The target is an acylphosphatase from Rhizobium, possibly a single domain of the full protein. The site in question combines a helical surface, where acidic side chains lie beside a hydrophobic patch, with a neighbouring beta strand.

Target sequence: MGPVTSHLQERMTIIGDLRAASFIPWIRRHAAKLGLSHSISHASSMRIELELSGPEELIDMMEVGCSLGPIDVWVESIERTVMIGETA

The binder is a nanobody, which starts as: QVQLVESGGGLVQPGGSLRLSCAASGSTFSINFMGWYRQAPGKQRELVAHITSRGATIYADSVKGRFTISRDNAKNTVYLQMNSLKPEDTAVYYCNEQPRYYEGGTYIYRPGYGSWGQGTQVTVSS

Folding the sequences together gives this model.
Amino acid sequence: MGPVTSHLQERMTIIGDLRAASFIPWIRRHAAKLGLSHSISHASSMRIELELSGPEELIDMMEVGCSLGPIDVWVESIERTVMIGETA
Amino acid sequence: QVQLVESGGGLVQPGGSLRLSCAASGSTFSINFMGWYRQAPGKQRELVAHITSRGATIYADSVKGRFTISRDNAKNTVYLQMNSLKPEDTAVYYCNEQPRYYEGGTYIYRPGYGSWGQGTQVTVSS
Repeated sequence: MGPVTSHLQERMTIIGDLRAASFIPWIRRHAAKLGLSHSISHASSMRIELELSGPEELIDMMEVGCSLGPIDVWVESIERTVMIGETA
Repeated sequence: QVQLVESGGGLVQPGGSLRLSCAASGSTFSINFMGWYRQAPGKQRELVAHITSRGATIYADSVKGRFTISRDNAKNTVYLQMNSLKPEDTAVYYCNEQPRYYEGGTYIYRPGYGSWGQGTQVTVSS
């Protein structure tokens, strides 16, 4: 756990061939392992949207993990938008 | 276009150390994530270590405590210090640059568009 920082909320959008049944369970485990609060607001075979809260450094680590996820997925892109209490 | 040049590979005895370097050119190095991967004969390329633009590090379980990734943004260089080397560490080691760019409030990363070096051989043998 890094230094105390303001609580950041980011939306992470994962785009690709995401049909592997193990990918979403993996996402949940990895976020929990990093100590990130998470929710999945959208999930389809080509697109997953998740909201992450925590230190930005740990959200970086989540991004790396998602890009490398289970062998049965192919990630084309990952997008991150900061949502610090001001998502609207 | 980013060009990545690895160096520092070689033959070393078990328990020895090597330091790999990867010099990057022609990129926005300071905002990119950088990594080291390795591929042994007959195996898939696997992650060894990643370092983010903020300096956060991620290691494969098999190298934790023995390997250290670091970066020097002023020299556009990423390093992999490998200590306590084992025969299982024998592989071609590849530097990876993961470009990121900012557009309309969004950071975008495309894993398939990352750059790779040509690799440097590390052999751990008596």

All structures here, and all gains and losses in binding, come from computation and not from experiment. Numbering runs sequentially along each chain and follows no antibody scheme. Each variant is made from the best design so far, called the parent, and every substitution is in the binder.

Q: What does Thr52Asp/Arg54Ser, a pair of substitutions in CDR2, do to the design?

A: It underperforms the parent in silico. In the parent, Thr52 hydrogen-bonds to target Asp60, and Arg54 forms salt bridges with target Glu56 and Asp60. The variant cannot be placed reliably on the target. Removing a positive charge and adding a negative one beside these acids is probably unfavorable, though the two effects cannot be separated.

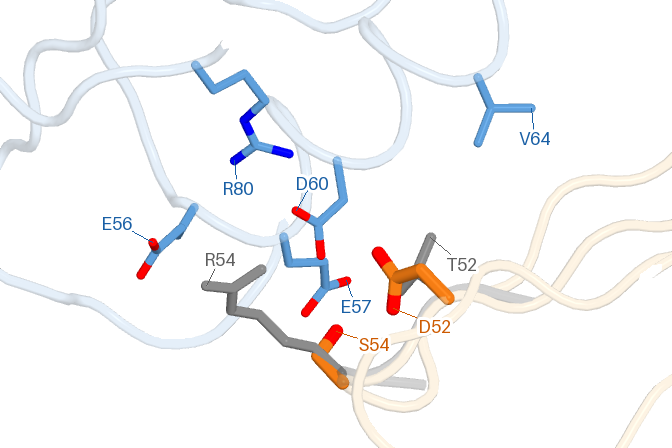
Thr52Asp/Arg54Ser is laid onto the parent's pose near target Glu56 and Asp60, with old side chains in gray, new ones in orange and target residues in blue. Dashes in these pictures mark polar contacts in a single prediction; a bond that most other predictions lack is treated as absent in the text.

Q: How does Arg110Lys, in CDR3, compare?

A: It scores about level with the parent, which stays in place. Arginine and lysine both rest against target Ser77, so either long, positive side chain seems able to make this contact.

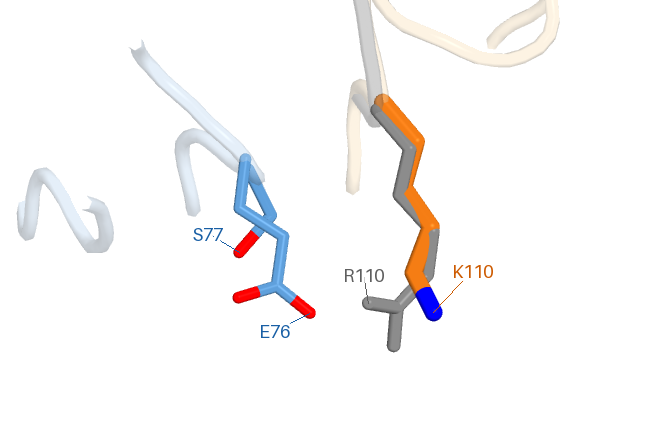
Arg110Lys is shown with target Glu76 and Ser77.

Q: What follows from Tyr107Phe, in the same loop?

A: The variant is predicted to bind more weakly. Binder Tyr107 makes a backbone-to-backbone hydrogen bond with target Arg80, and the variant has no dependable modelled complex. Phenylalanine lacks only the hydroxyl and could make the same bond, so the contacts do not explain the loss.

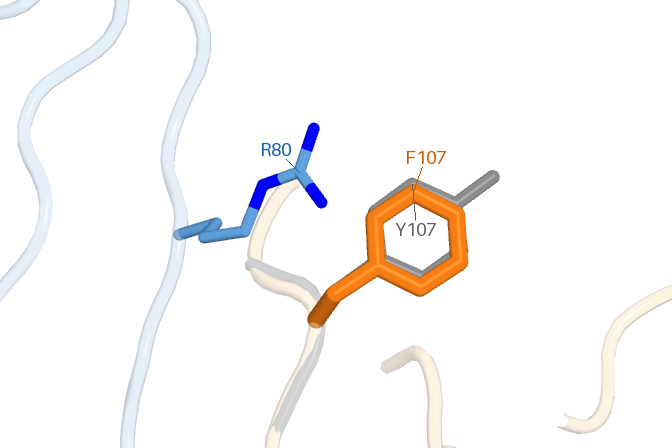
Tyr107Phe appears beside target Arg80.

Q: Back in CDR2, how does Arg54Lys/Ile58Val fare?

A: It is inferior by the score. In the parent, Arg54 pairs with target Glu56 and Asp60, while Ile58 lies against target Met61 and Val64. The variant's position is uncertain. Lysine keeps the charge but lacks arginine's broad hydrogen-bonding group, and valine offers the hydrophobic patch less surface. Either could be responsible.

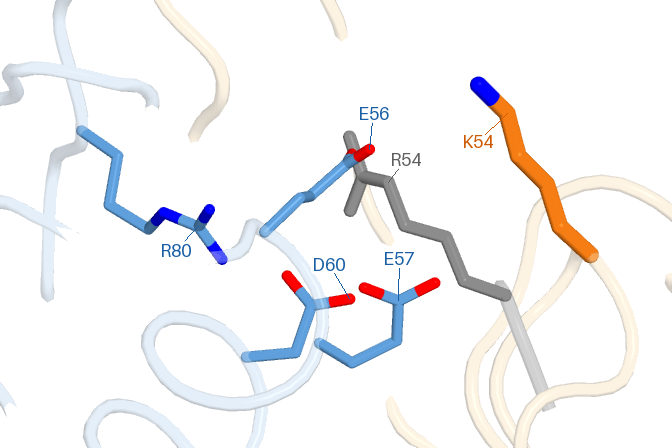
Arg54Lys is drawn with target Glu56, Glu57, Asp60 and Arg80.

Q: And Arg100Tyr, in CDR3?

A: This substitution is expected to hurt. Binder Arg100 forms a salt bridge with target Glu63, although it also lies near the positive target Arg80. With tyrosine, no convincing arrangement emerges. In this parent, the attraction to the acid may be worth more than relief from the nearby like charge.

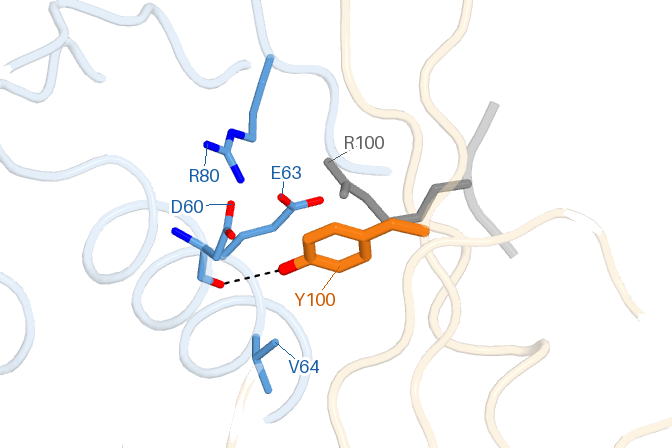
Arg100Tyr is shown among target Asp60, Glu63, Val64 and Arg80.

Q: Where does Arg54Asp/Arg110Tyr, spanning CDR2 and CDR3, land?

A: It scores below the parent. The original Arg54 pairs with target Glu56 and Asp60, and Arg110 touches target Ser77, but neither replacement can be located with confidence. Aspartate would plausibly be repelled by those acids, although the tyrosine may contribute too.

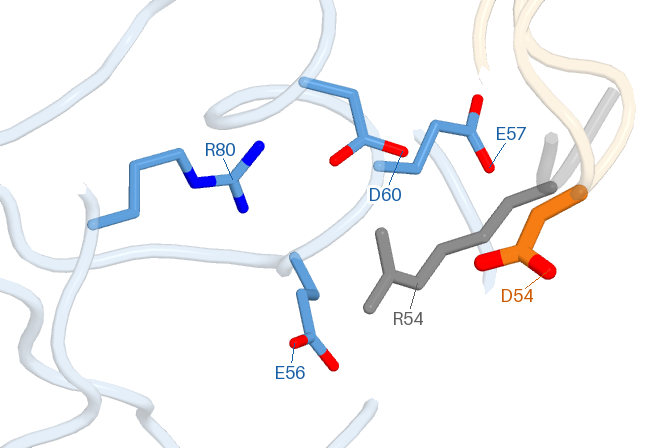
Arg54Asp is laid onto the parent's pose beside target Glu56, Glu57, Asp60 and Arg80.

Q: What comes of changing two CDR3 neighbours, Ile108Phe/Tyr109Arg?

A: Weaker binding is predicted, so the starting design remains the parent. Its Ile108 rests on target Glu79, while its Tyr109 touches target Glu63 and Ser67 and shares a backbone hydrogen bond with target Ile78. The variant gives no trustworthy geometry. Changing both side chains may disturb how the loop lies along the target strand, but neither can be singled out.

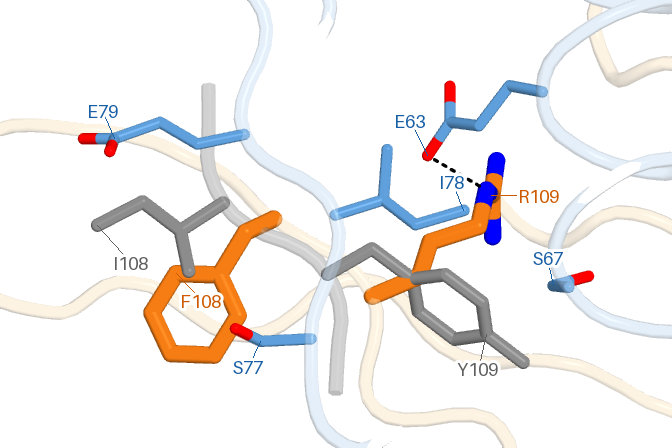
Ile108Phe/Tyr109Arg is drawn with target Glu63, Ser67, Ile78 and Glu79.

Q: What is the effect of Gly114Ala, toward the end of CDR3?

A: The variant outperforms the parent in silico by a wide margin and becomes the new parent. Neither glycine nor alanine keeps a lasting contact with the target here, so contacts offer no explanation. Alanine restricts the backbone and might favor a suitable loop shape in this sequence, but that is only an inference.

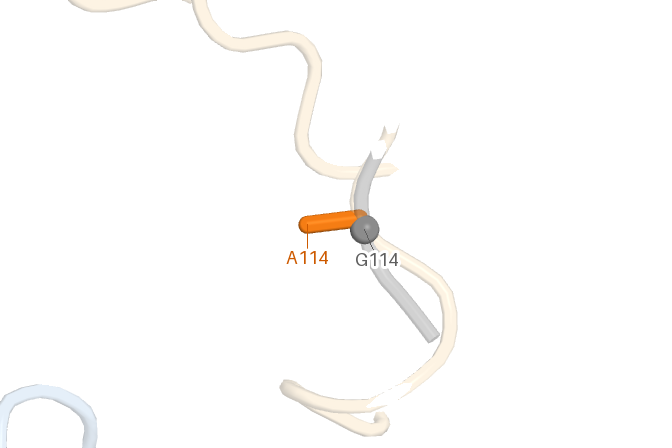
Gly114Ala is shown with no target residue close enough to be drawn.

Q: With Ala114 carried forward, what does Arg54Asn do in CDR2?

A: It scores below the parent. Asparagine still touches target Glu56 and hydrogen-bonds to target Asp60, but arginine's salt bridges to both are gone. Because this substitution comes alone, it suggests that a neutral polar group cannot fully replace arginine at this acidic patch.

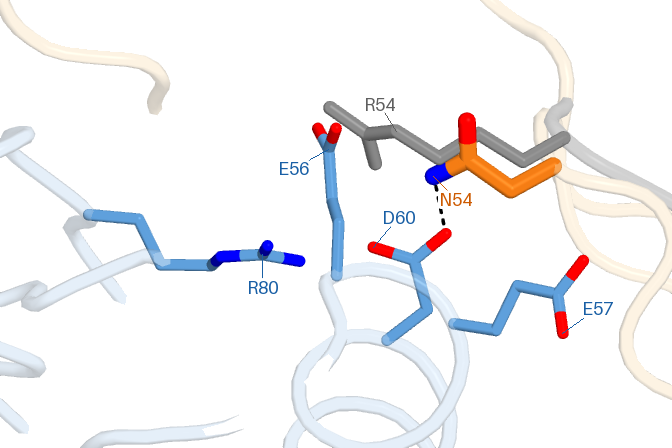
Arg54Asn appears with target Glu56, Glu57, Asp60 and Arg80.

Q: How does the design respond to Arg100Leu in CDR3?

A: It is predicted to bind far more weakly. Leucine cannot make the parent's salt bridge to target Glu63, and the complex is no longer well defined. As with tyrosine at this position, the likely cost is leaving that acid without a polar partner.

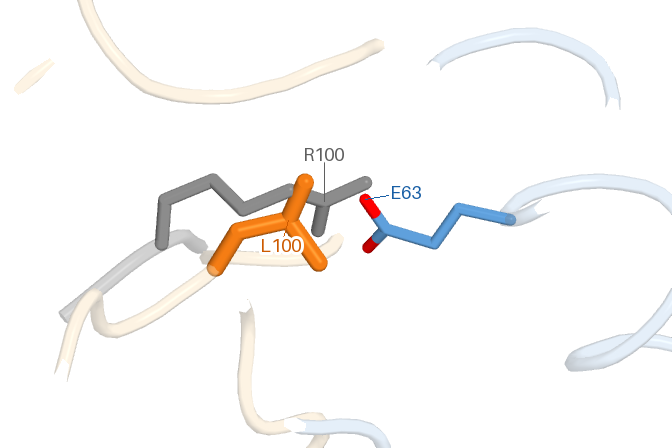
Arg100Leu is laid onto the parent's pose next to target Glu63.

Q: What about Thr52Lys, in CDR2?

A: This one is far inferior by the score. Binder Thr52 sits against target Asp60 and hydrogen-bonds to it, whereas the lysine variant finds no reliable placement. A positive charge might seem suited to an acidic neighbour, but this position probably needs a short side chain with a well-placed hydroxyl.

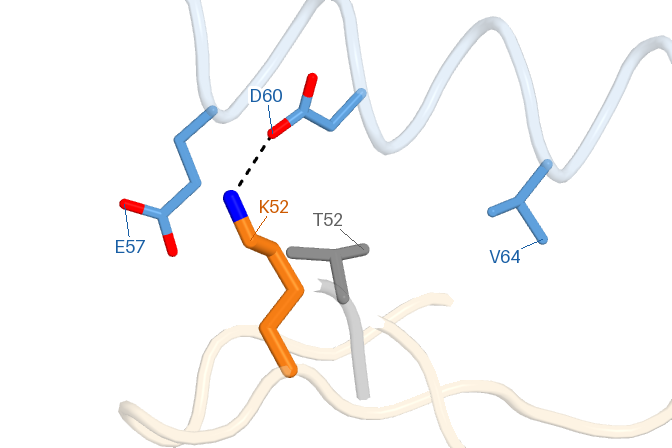
Thr52Lys is drawn near target Glu57, Asp60 and Val64.

Q: Turning to CDR1, what happens with Phe33Leu?

A: The substitution is expected to hurt badly. The ring of binder Phe33 lies across target Asp60, Glu63 and Val64, and with leucine the binding geometry is unresolved. Leucine is hydrophobic too, but its smaller, branched shape presumably covers the helix less well.

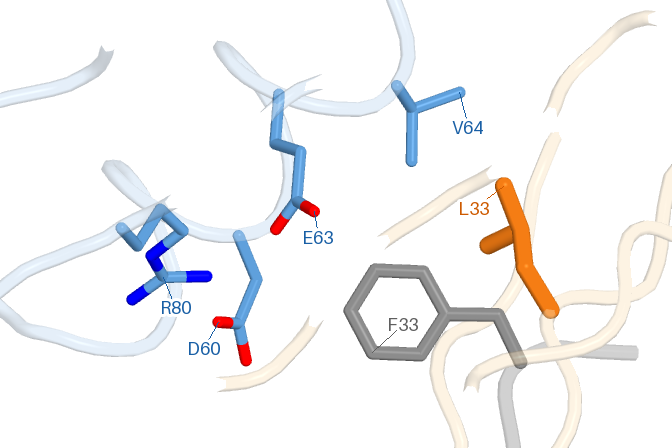
Phe33Leu is shown with target Asp60, Glu63, Val64 and Arg80.

Q: How does Tyr109Lys, in CDR3, turn out?

A: It scores far below the parent. Here binder Tyr109 touches target Ser67 and makes its backbone bond with target Ile78, while the variant's contacts cannot be read with confidence. Lysine could keep the backbone bond, so the loss may lie in how the side chain fills the space beside the helix.

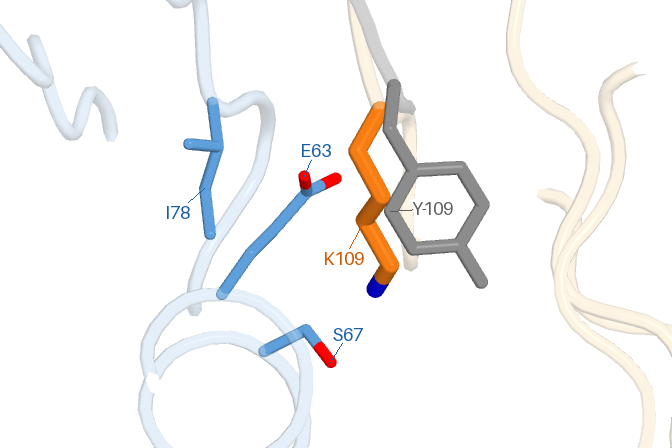
Tyr109Lys appears beside target Glu63, Ser67 and Ile78.

Q: And the CDR3 pair Tyr109Arg/Pro111Val?

A: Predicted binding is essentially unchanged, and the parent is kept. Binder Arg109 retains the backbone bond to target Ile78, forms a salt bridge with target Glu63 and hydrogen-bonds to target Ser67. Where Pro111 touches target Val75, Val111 also reaches target Ser67 and Glu76. It adds a backbone bond to the latter, perhaps using the amide hydrogen that proline lacks.

Elsewhere, binder Arg54 gains contact with target Glu57, but binder Arg100 loses its salt bridge, Phe33 leaves target Asp60, and Arg110 leaves target Ser77. Gains and losses may cancel. Tyr109Arg now has a different companion and parent than before, so its own effect remains unknown.

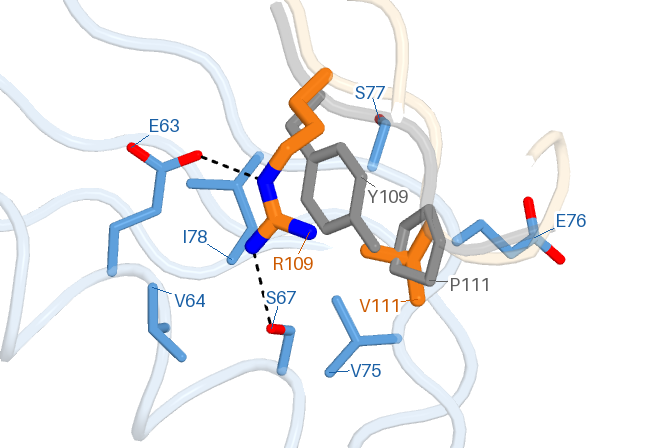
Tyr109Arg/Pro111Val is drawn with target Glu63, Ser67, Val75, Glu76 and Ile78.

Q: What does Phe33Tyr do in CDR1?

A: The variant is predicted to bind more tightly and takes over as parent. The ring stays against target Glu63 and Val64 but leaves target Asp60, and the tyrosine adds hydrogen bonds to target Glu63 and Arg80. An aromatic ring with a polar tip appears to suit this boundary between hydrophobic and charged surface.

Binder Tyr109 regains contact with target Glu63, Pro111 shifts from target Val75 to Ser67, and Arg110 leaves target Ser77. Binder Arg100 also loses its salt bridge to target Glu63, which may matter less once Tyr33 partners that acid.

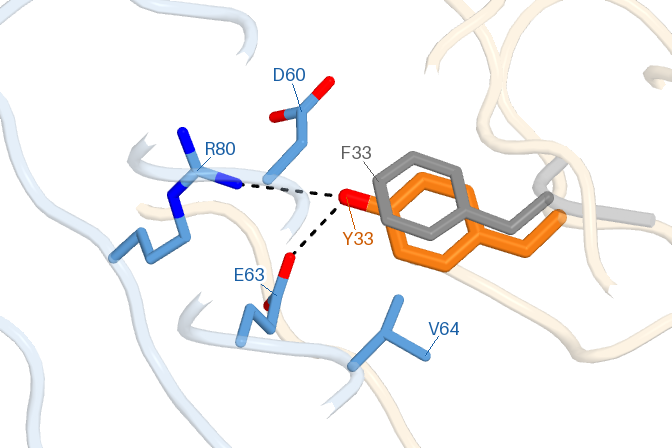
Phe33Tyr is shown among target Asp60, Glu63, Val64 and Arg80.

Q: With Tyr33 carried forward, what results from Gly112Lys/Ala114Gly in CDR3?

A: It is superior by the score, and both substitutions are kept. Binder Gly112 has no persistent contact, whereas Lys112 hydrogen-bonds to the backbone of target Ser67 and lies against target Trp74. Lysine suits such a spot, with a hydrocarbon stem for the ring and an amino group for a carbonyl. Next door, binder Tyr113 now touches target Glu76 and hydrogen-bonds to it.

Binder position 114 still makes no lasting contact. The new interactions make lysine the tempting explanation, but no variant isolates it, and the return to glycine could be helpful, neutral or costly.

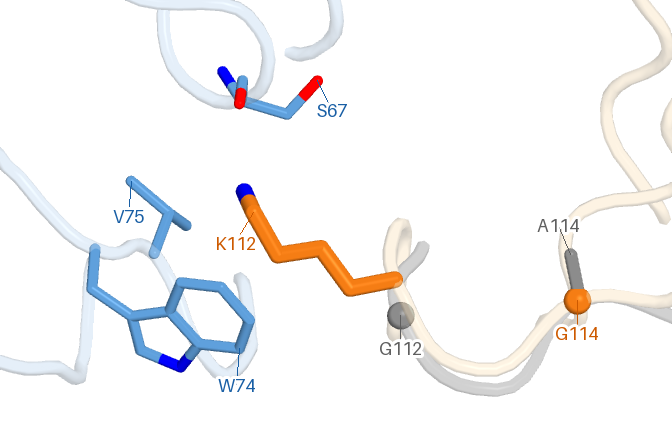
Gly112Lys/Ala114Gly appears with target Ser67, Trp74 and Val75.

This variant is the best design overall and scores far above the start. Because position 114 is glycine again, it differs from the starting nanobody only by Phe33Tyr/Gly112Lys, and its interface is modelled with confidence.

Final sequence: QVQLVESGGGLVQPGGSLRLSCAASGSTFSINYMGWYRQAPGKQRELVAHITSRGATIYADSVKGRFTISRDNAKNTVYLQMNSLKPEDTAVYYCNEQPRYYEGGTYIYRPKYGSWGQGTQVTVSS

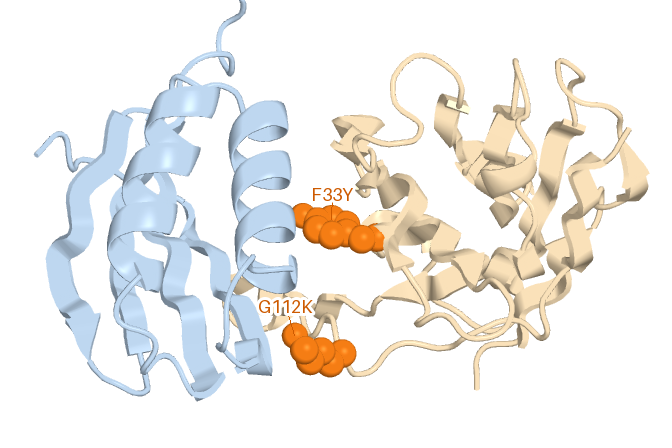
The whole final complex is shown with the target in pale blue, the binder in pale orange and the Phe33Tyr/Gly112Lys side chains as orange spheres.

So what does this target want from a binder? On the helix, the predictions favor tyrosine at binder position 33, covering target Val64 and hydrogen-bonding to target Glu63 and Arg80. They favor a small hydroxyl side chain at 52 for target Asp60, and arginine at 54 for target Glu56 and Asp60. Binder His50 and Ile58 cover the hydrophobic patch, though neither is tested alone. Arginine is preferred at 100 wherever it is tested, even though its salt bridge is absent from the final model.

Along the strand, the predictions favor a CDR3 whose backbone pairs with target Arg80 and Ile78 through tyrosines at 107 and 109. In the best model, binder Lys112 reaches target Ser67 and Trp74, while binder Arg110 and Tyr113 engage target Glu76. Position 114 shows that a residue with no steady contact can matter greatly too.

The predictions disfavor the variants that put acids at binder positions 52 or 54, remove the charge at 54 or 100, drop the ring at 33 or take the hydroxyl from 107. They also disfavor lysine at 52 or 109, so even on this acidic surface, a positive charge is expected to help only where the side chain also fits.